# A nanobody against a TusA family sulfurtransferase

Our target was a sulfurtransferase TusA family protein from Thiomicrorhabdus.

Target sequence: MESSMNIDLTGLACPMPVIRLKKLFAENKGQHIDWTVSLSDRGAIKDLPAFCRQKGLHCELLADADVLQFKISGDLI

Starting nanobody, numbered sequentially along its chain: QLQLVESGGGLVQAGGSMRLSCAASRNIDGYEVGWHRQAPGKQRELVAKIWDDVLIYADSVKGRFTISRDNTKNTVYLQMNSLKVEDTAVYYCAAHDSGTDYAYWGQGTQVTVSS

Co-folded model of the target and the binder:
């Protein structure tokens, strides 16, 4: 299916963004992804890159405003 | 045995708006419900998906389409704004039960965007 998706997690507070991403990663195991993820919880600036590194994924901060945006890319193993 | 019935399709001018509805035959809590579309000669593609508090959009529709759910009516909506001729397709509602790999599909509704 599409590797380039926009995932809106705005309005969710820690730890829900990571919990939701874990489910999406599990459902897409074996795919190469290139997702744009939007969040509003400022804790994600530290937590999301750390979580992605543990999963072997690249995580790039694209926007740091009222809405945070990250590009998450790599292979889901 | 989940049945999905789409409605709201039709003819609309480019730049216009349209709302599609997907009525489910029973409670859809825990389902991933979404809209796919298939234009003539193209593969079916995901447009938008909703489950609980997560919204997912294809790049081609982000900022123009909004998916939402009314749990009291077991209905999922796709609000389509700023429509383009390229949005012309049959739109299908689909549901996936996270406890299985099953997918349930509606019969589809035609959306035609004229210039």
């Amino acid at each position: 299916m599409e590797s380039s998706m926009n995932i809106d997690l705005t309005g969710l507070a820690c730890p829900m963004p990571v919990i939701r991403l874990k489910k999406l990663f599990a459902e897409n195991k074996g795919q190469h992804i290139d997702w744009t993820v939007s969040l509003s919880d400022r804790g994600a600036i530290k937590d999301l890159p750390a979580f992605c590194r543990q999963k072997g994924l690249h995580c790039e901060l694209l926007a740091d405003a009222d809405v945070l945006q990250f590009k998450i890319s790599g292979d889901l193993i | 045995q989940l049945q999905l019935v789409e409605s709201g399709g039709g003819l609309v001018q480019a730049g216009g708006s349209m709302r599609l509805s997907c009525a489910a035959s029973r409670n859809i809590d825990g389902y991933e419900v979404g809209w796919h579309r298939q234009a003539p000669g193209k593969q079916r593609e995901l447009v938008a998906k909703i489950w609980d508090d997560v919204l997912i959009y294809a790049d081609s529709v982000k900022g123009r389409f909004t998916i939402s759910r009314d749990n009291t009516k077991n209905t999922v909506y796709l609000q389509m704004n700023s429509l383009k001729v390229e949005d012309t397709a049959v739109y299908y509602c689909a549901a996936h039960d996270s406890g299985t790999d099953y997918a349930y599909w509606g019969q589809g509704t035609q959306v035609t965007v004229s210039s």

Every structure and binding outcome here was computed rather than measured.

## The CDR2 turn and the target helix

Trial 1 gave the nanobody tyrosine in place of Trp51, tryptophan in place of Asp52 and threonine in place of Asp53. Trp51 had rested against target Arg20, Lys23 and Leu24. Asp52 had grazed that arginine, while Asp53 salt-bridged it and touched target Leu12. Now, when it came to these changes, predicted binding got much worse. No reliable pose emerged, perhaps because both acids near the arginine were gone.

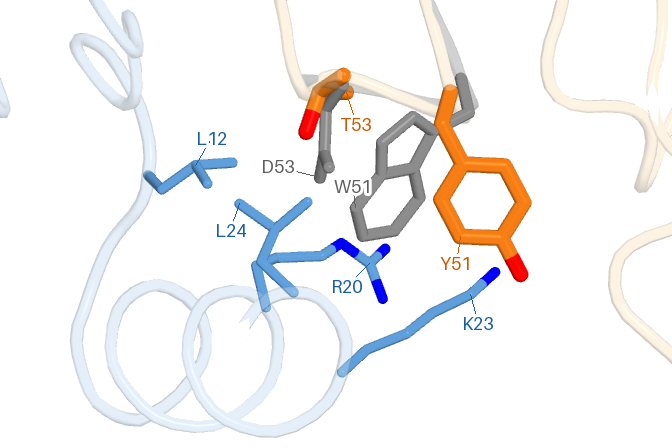
Tyr51 and Thr53 overlaid on the parent's pose near target Leu12, Arg20, Lys23 and Leu24, with old side chains gray, new ones orange and target residues blue. These views use one predicted model apiece and draw its polar contacts as dashes; the discussion ignores those that don't recur across predictions.

Trial 2 put phenylalanine in place of Trp51 and aspartate in place of Ser98, which had brushed target Lys23. With this pair, the modeled association seemed to improve, and this became the parent, our base for further changes. Phe51 still met target Lys23 and Leu24, and Asp98 salt-bridged the lysine despite lying near target Glu27. Either change could have helped.

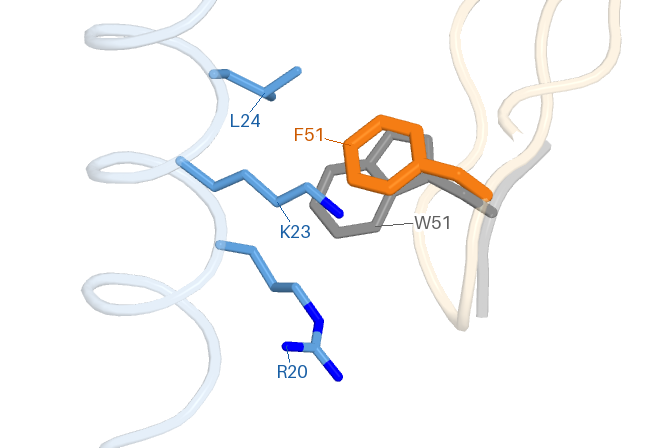
Phenylalanine in place of Trp51, beside target Arg20, Lys23 and Leu24.

Trial 3 put arginine in place of Asp52, which had skimmed target Arg20 and Lys23, and glycine in place of the salt-bridging Asp98. There was reason to expect much weaker binding. The pose was uncertain, but a more positive surface plausibly suited those basic residues poorly.

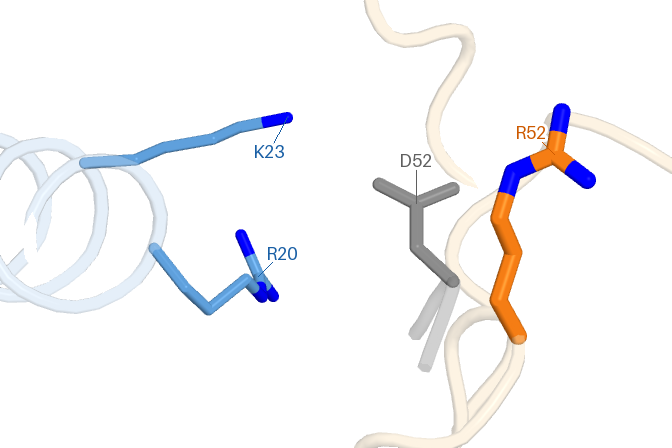
Arginine in place of Asp52, near target Arg20 and Lys23.

## The paired strands and their neighbors

Trial 4 put isoleucine in place of Phe51 and threonine in place of Asp98, both helix contacts, and phenylalanine in place of Tyr57, whose backbone bonded to target Asn6. Here was the prediction: binding was down. The backbone bonds survived and binder Lys62 gained a hydrogen bond to that asparagine, but Ile51 scarcely reached target Leu24 and Thr98 made no lasting contact. A looser hold on the helix probably explained it.

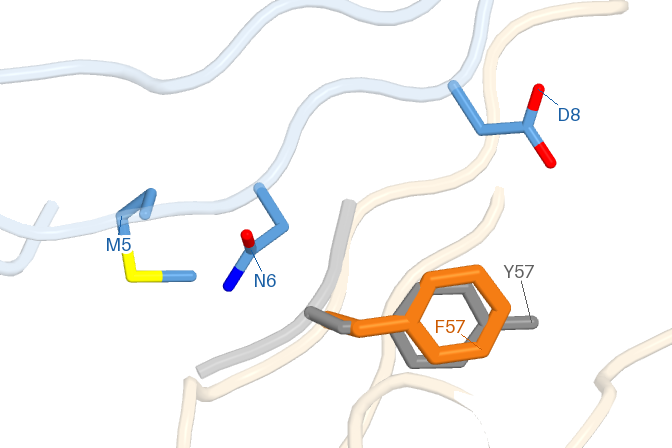
Phenylalanine in place of Tyr57, beside target Met5, Asn6 and Asp8.

Trial 5 brought valine in place of both Tyr57 and Ala58, the latter resting on target Met5, and lysine in place of Asp98. Once modeled, the set appeared to impair binding severely. Val57 kept the backbone bonds, Val58 only grazed the target, and Lys98 paired with target Glu27. That bridge may have been a poor substitute for the one to target Lys23.

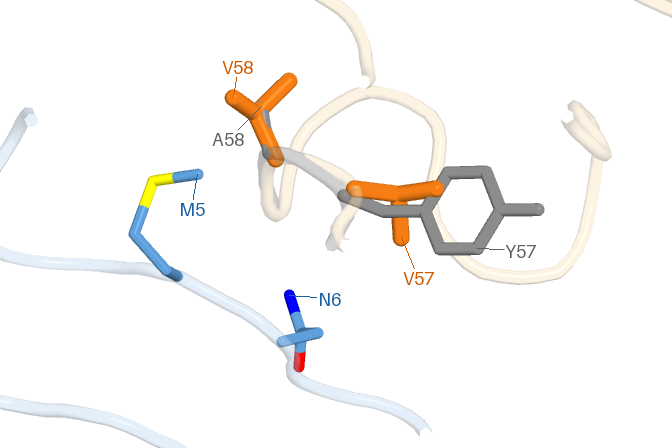
Valines in place of Tyr57 and Ala58, near target Met5 and Asn6.

Trial 6 put asparagine in place of Lys49, which lacked a steady partner, isoleucine in place of the salt-bridging Asp53, and tyrosine in place of Leu55, whose backbone paired with target Asp8. When it came to this trio, predicted binding got much worse. Without a dependable pose, the lost acid was only a suspect.

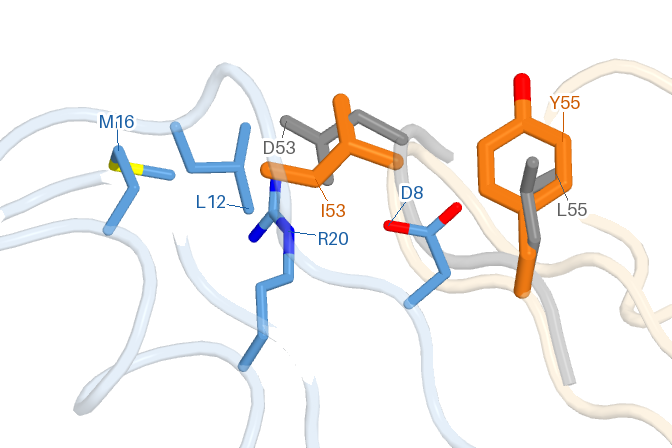
Ile53 and Tyr55 overlaid on the parent's pose near target Asp8, Leu12, Met16 and Arg20.

Trial 7 put aspartate in place of Val54, which had nestled against target Leu9 and Arg20, with histidine in place of Leu55 and isoleucine in place of Tyr57 along the paired strand. With these, the computed association seemed to deteriorate sharply. No clear placement resulted; pressing a charge against a leucine may have been costly.

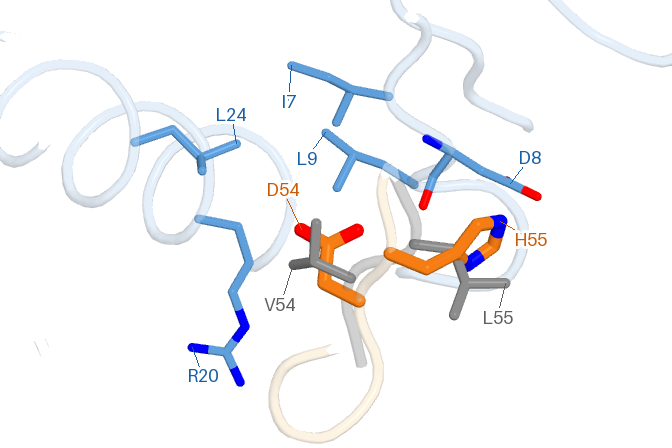
Asp54 and His55 overlaid on the parent's pose near target Asp8, Leu9 and Arg20.

Trial 8 put leucine in place of Phe51 and asparagine in place of Asp53, both facing the helix, and phenylalanine in place of Leu55 on the strand. There was reason to expect far weaker binding. The pose was unresolved, though the missing ring at 51 or charge at 53 could have mattered.

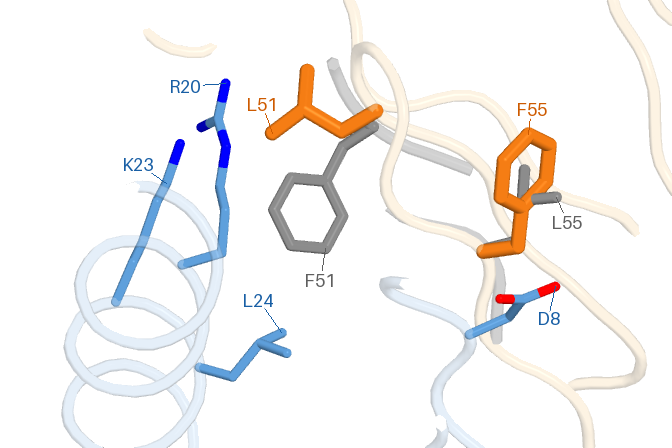
The new Phe55 and Leu51, with target Asp8, Arg20, Lys23 and Leu24.

Trial 9 put tyrosine in place of Phe51, threonine in place of Asp53 and serine in place of Asp98, all helix contacts. Here was the computed call: binding was far down. No trustworthy complex formed, possibly because both salt-bridging acids had become neutral.

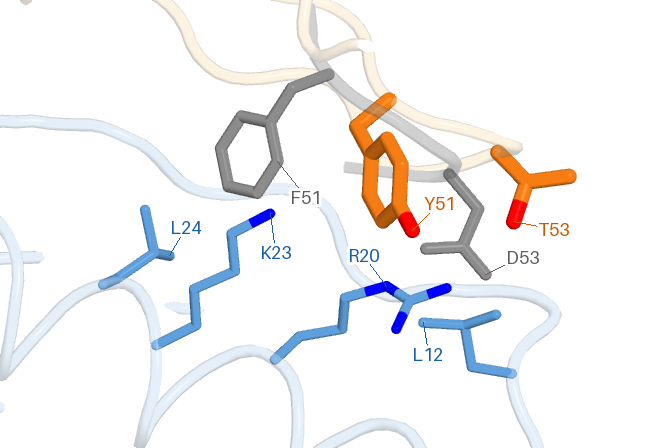
The new Tyr51 and Thr53, with target Leu12, Arg20, Lys23 and Leu24.

Trial 10 put tyrosine in place of Asp53 and isoleucine in place of Val54, both neighbors of target Arg20, and tryptophan in place of the strand's Tyr57. What was modeled appeared to impair binding greatly. The binder found no settled position, and three larger side chains may have crowded the interface.

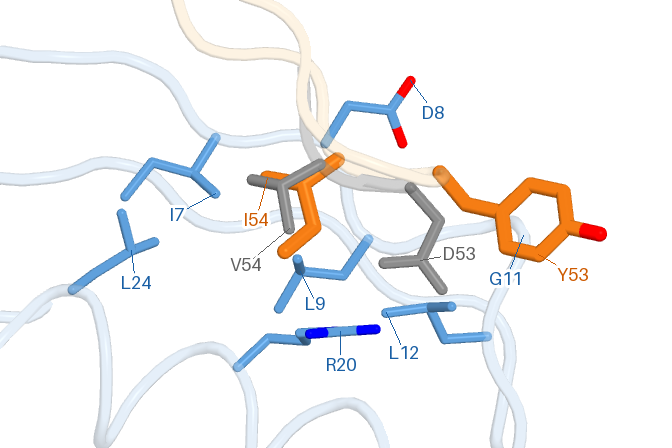
The new Ile54 and Tyr53, with target Leu9, Leu12 and Arg20.

Trial 11 put valine in place of Glu32, which sat near the like charge of target Glu27, glutamate in place of Asp53 and lysine in place of Leu55. Now, for this combination, predicted binding got worse. Glu53 and Lys55 preserved their predecessors' contacts, while Val32 had no steady partner. The contacts did not explain the decline.

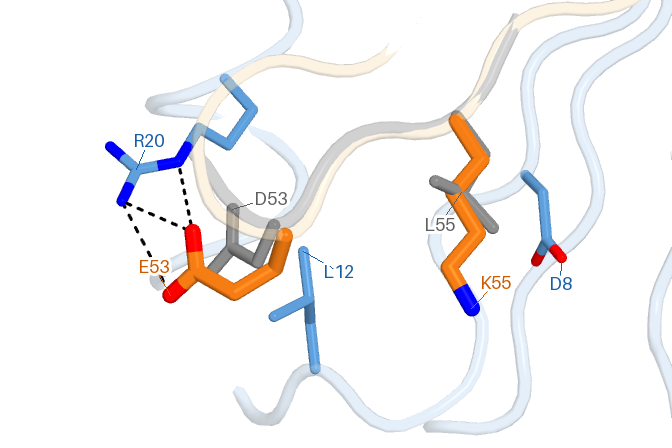
The new Glu53 and Lys55, with target Asp8, Leu12 and Arg20.

Trial 12 put glutamate in place of both Asp53 and the unengaged Asp97, and valine in place of Ile56, which had lain against target Met5, Ile7 and Leu24. With these, the modeled association seemed to improve, giving a new parent. Glu53 lost the bridge to target Arg20, and Val56 no longer packed against target Leu24. However, binder Lys49 now salt-bridged target Glu27, and Leu55 leaned on target Asp8. Perhaps the smaller valine let the surfaces resettle.

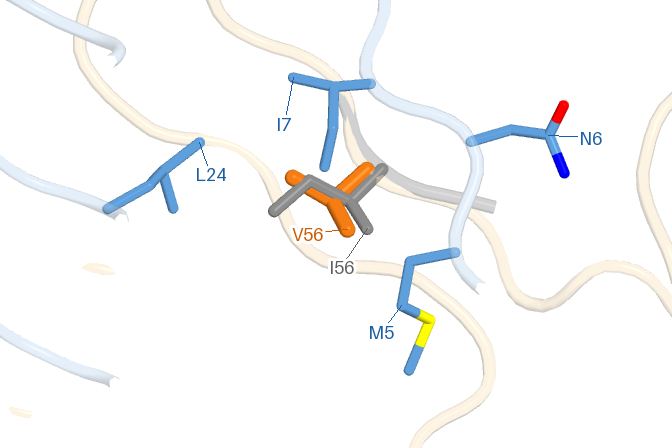
Valine in place of Ile56, with target Met5, Asn6, Ile7 and Leu24.

## Around target Asp8 and the binder's CDR3

Trial 13 put lysine in place of Leu55, beside target Asp8, with tyrosine in place of Gly99 and serine in place of Ala103, neither in steady contact. There was reason to expect stronger binding, and all three changes were carried forward. Lys55 kept the backbone bond, the other two stayed unengaged, and some framework packing against target Ser4 and Met5 disappeared. Attraction to the aspartate was conceivable, but no salt bridge appeared there to account for the gain.

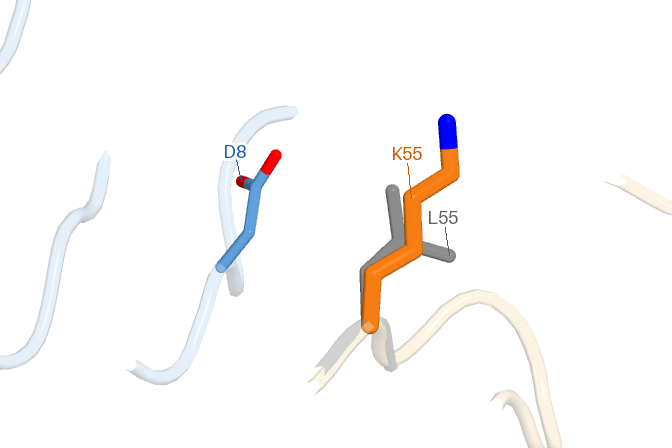
Lysine in place of Leu55, beside target Asp8.

Trial 14 put threonine in place of that strand-pairing Lys55, plus isoleucine in place of Asp29 and proline in place of Asp101, both without lasting contacts. Here was the prediction: binding was sharply down. Thr55 held the backbone bond and the others gained nothing, leaving the drop unexplained.

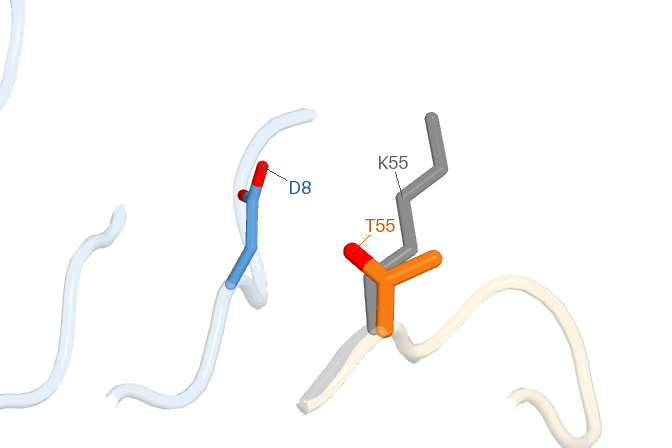
Threonine in place of Lys55, beside target Asp8.

Trial 15 again put threonine in place of Lys55, now with tryptophan in place of the unengaged Tyr102. This pair, as modeled, appeared to impair binding, even though binder Asp98 and Tyr99 gained packing against the helix. The repeated decline cast suspicion on Thr55, although it was never tested alone.

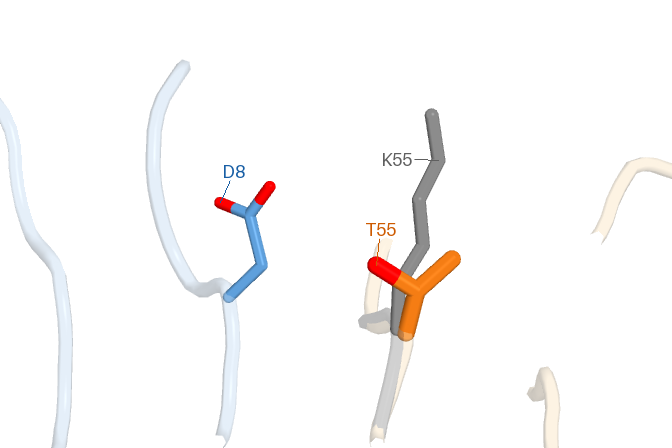
Threonine in place of Lys55, facing target Asp8.

Trial 16 put isoleucine in place of Val54, leucine in place of Lys55 and asparagine in place of Tyr57, along the stretch facing target Leu9, Asp8 and Asn6. When it came to these, predicted binding got much worse. As in trial 10, a variant carrying Ile54 lacked a credible pose, suggesting limited room there.

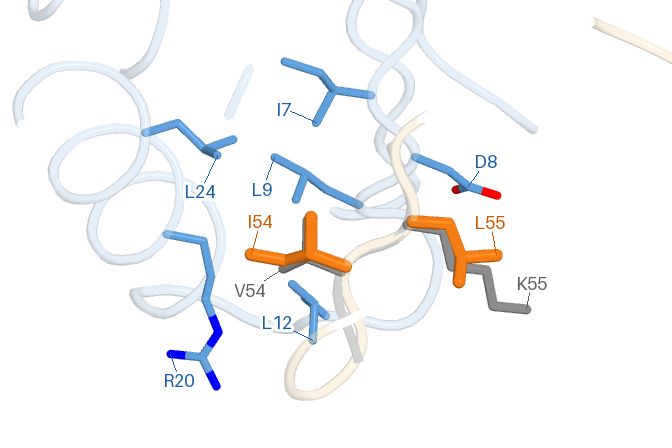
The new Ile54 and Leu55, with target Asp8, Leu9 and Arg20.

Trial 17 put threonine in place of Glu32, then salt-bridged to target Lys23, arginine in place of Lys55 and proline in place of Asp101. With these, the computed association seemed to hold, and the parent stayed. Arg55 salt-bridged target Asp8 and hydrogen-bonded to target Thr10, and Glu53 bridged to target Arg20. But the bridges from binder positions 32 and 49 vanished, so gains and losses may have canceled.

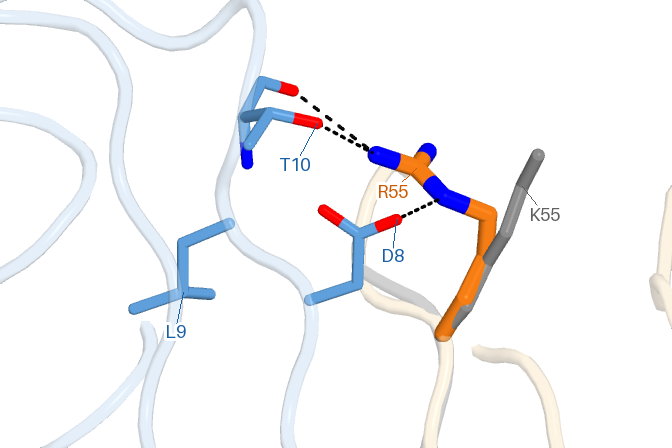
Arginine in place of Lys55, with target Asp8, Leu9 and Thr10.

Trial 18 put lysine in place of His96 and glycine in place of Thr100, neither steadily touching the target. There was reason to expect weaker binding. Lys96 just reached target Glu27, while Asp98 lost its bridge to target Lys23, perhaps because the loop had shifted.

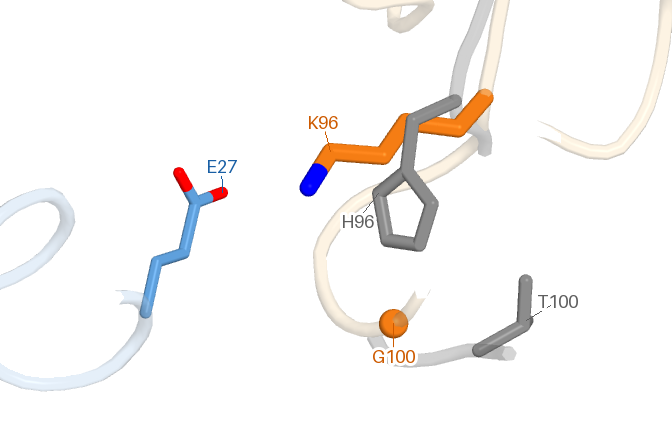
The new Lys96 and Gly100, with target Glu27.

## The whole interface

The best design came from trial 13. It carried Phe51, Glu53, Lys55, Val56, Glu97, Asp98, Tyr99 and Ser103, and was predicted to bind far better than the start, with a confidently modeled interface.

Final sequence: QLQLVESGGGLVQAGGSMRLSCAASRNIDGYEVGWHRQAPGKQRELVAKIFDEVKVYADSVKGRFTISRDNTKNTVYLQMNSLKVEDTAVYYCAAHEDYTDYSYWGQGTQVTVSS

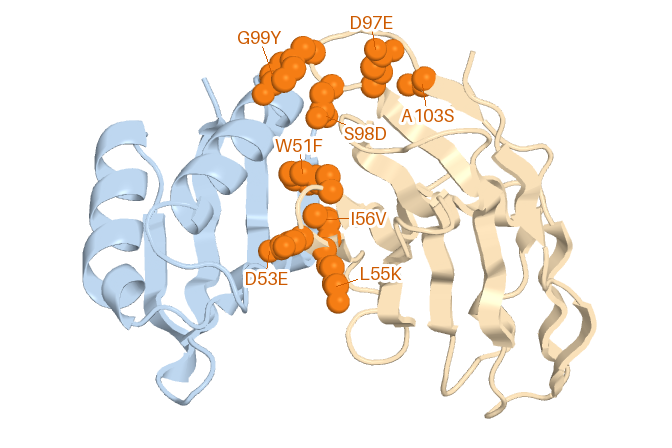
The final complex, with the target pale blue, the binder pale orange and side chains changed from the start as orange spheres.

So what did this target want? The predictions favored a CDR2 strand pairing through the backbone at 55 and 57 with target Asp8 and Asn6. Compact hydrophobic valines at 54 and 56 covered target Leu9, Met5 and Ile7, while the best-placed designs had a long, positive side chain at 55 and tyrosine at 57.

Along the helix, they favored phenylalanine at 51 against target Lys23 and Leu24, surrounded by complementary charges: acids at 52 and 53 near target Arg20, acids at 32 and 98 for target Lys23, and Lys49 for target Glu27.

They argued against removing those acids, enlarging or charging position 54, placing threonine at 55, or pulling Asp98 from its partner. Because every trial combined changes, these preferences remained inferences.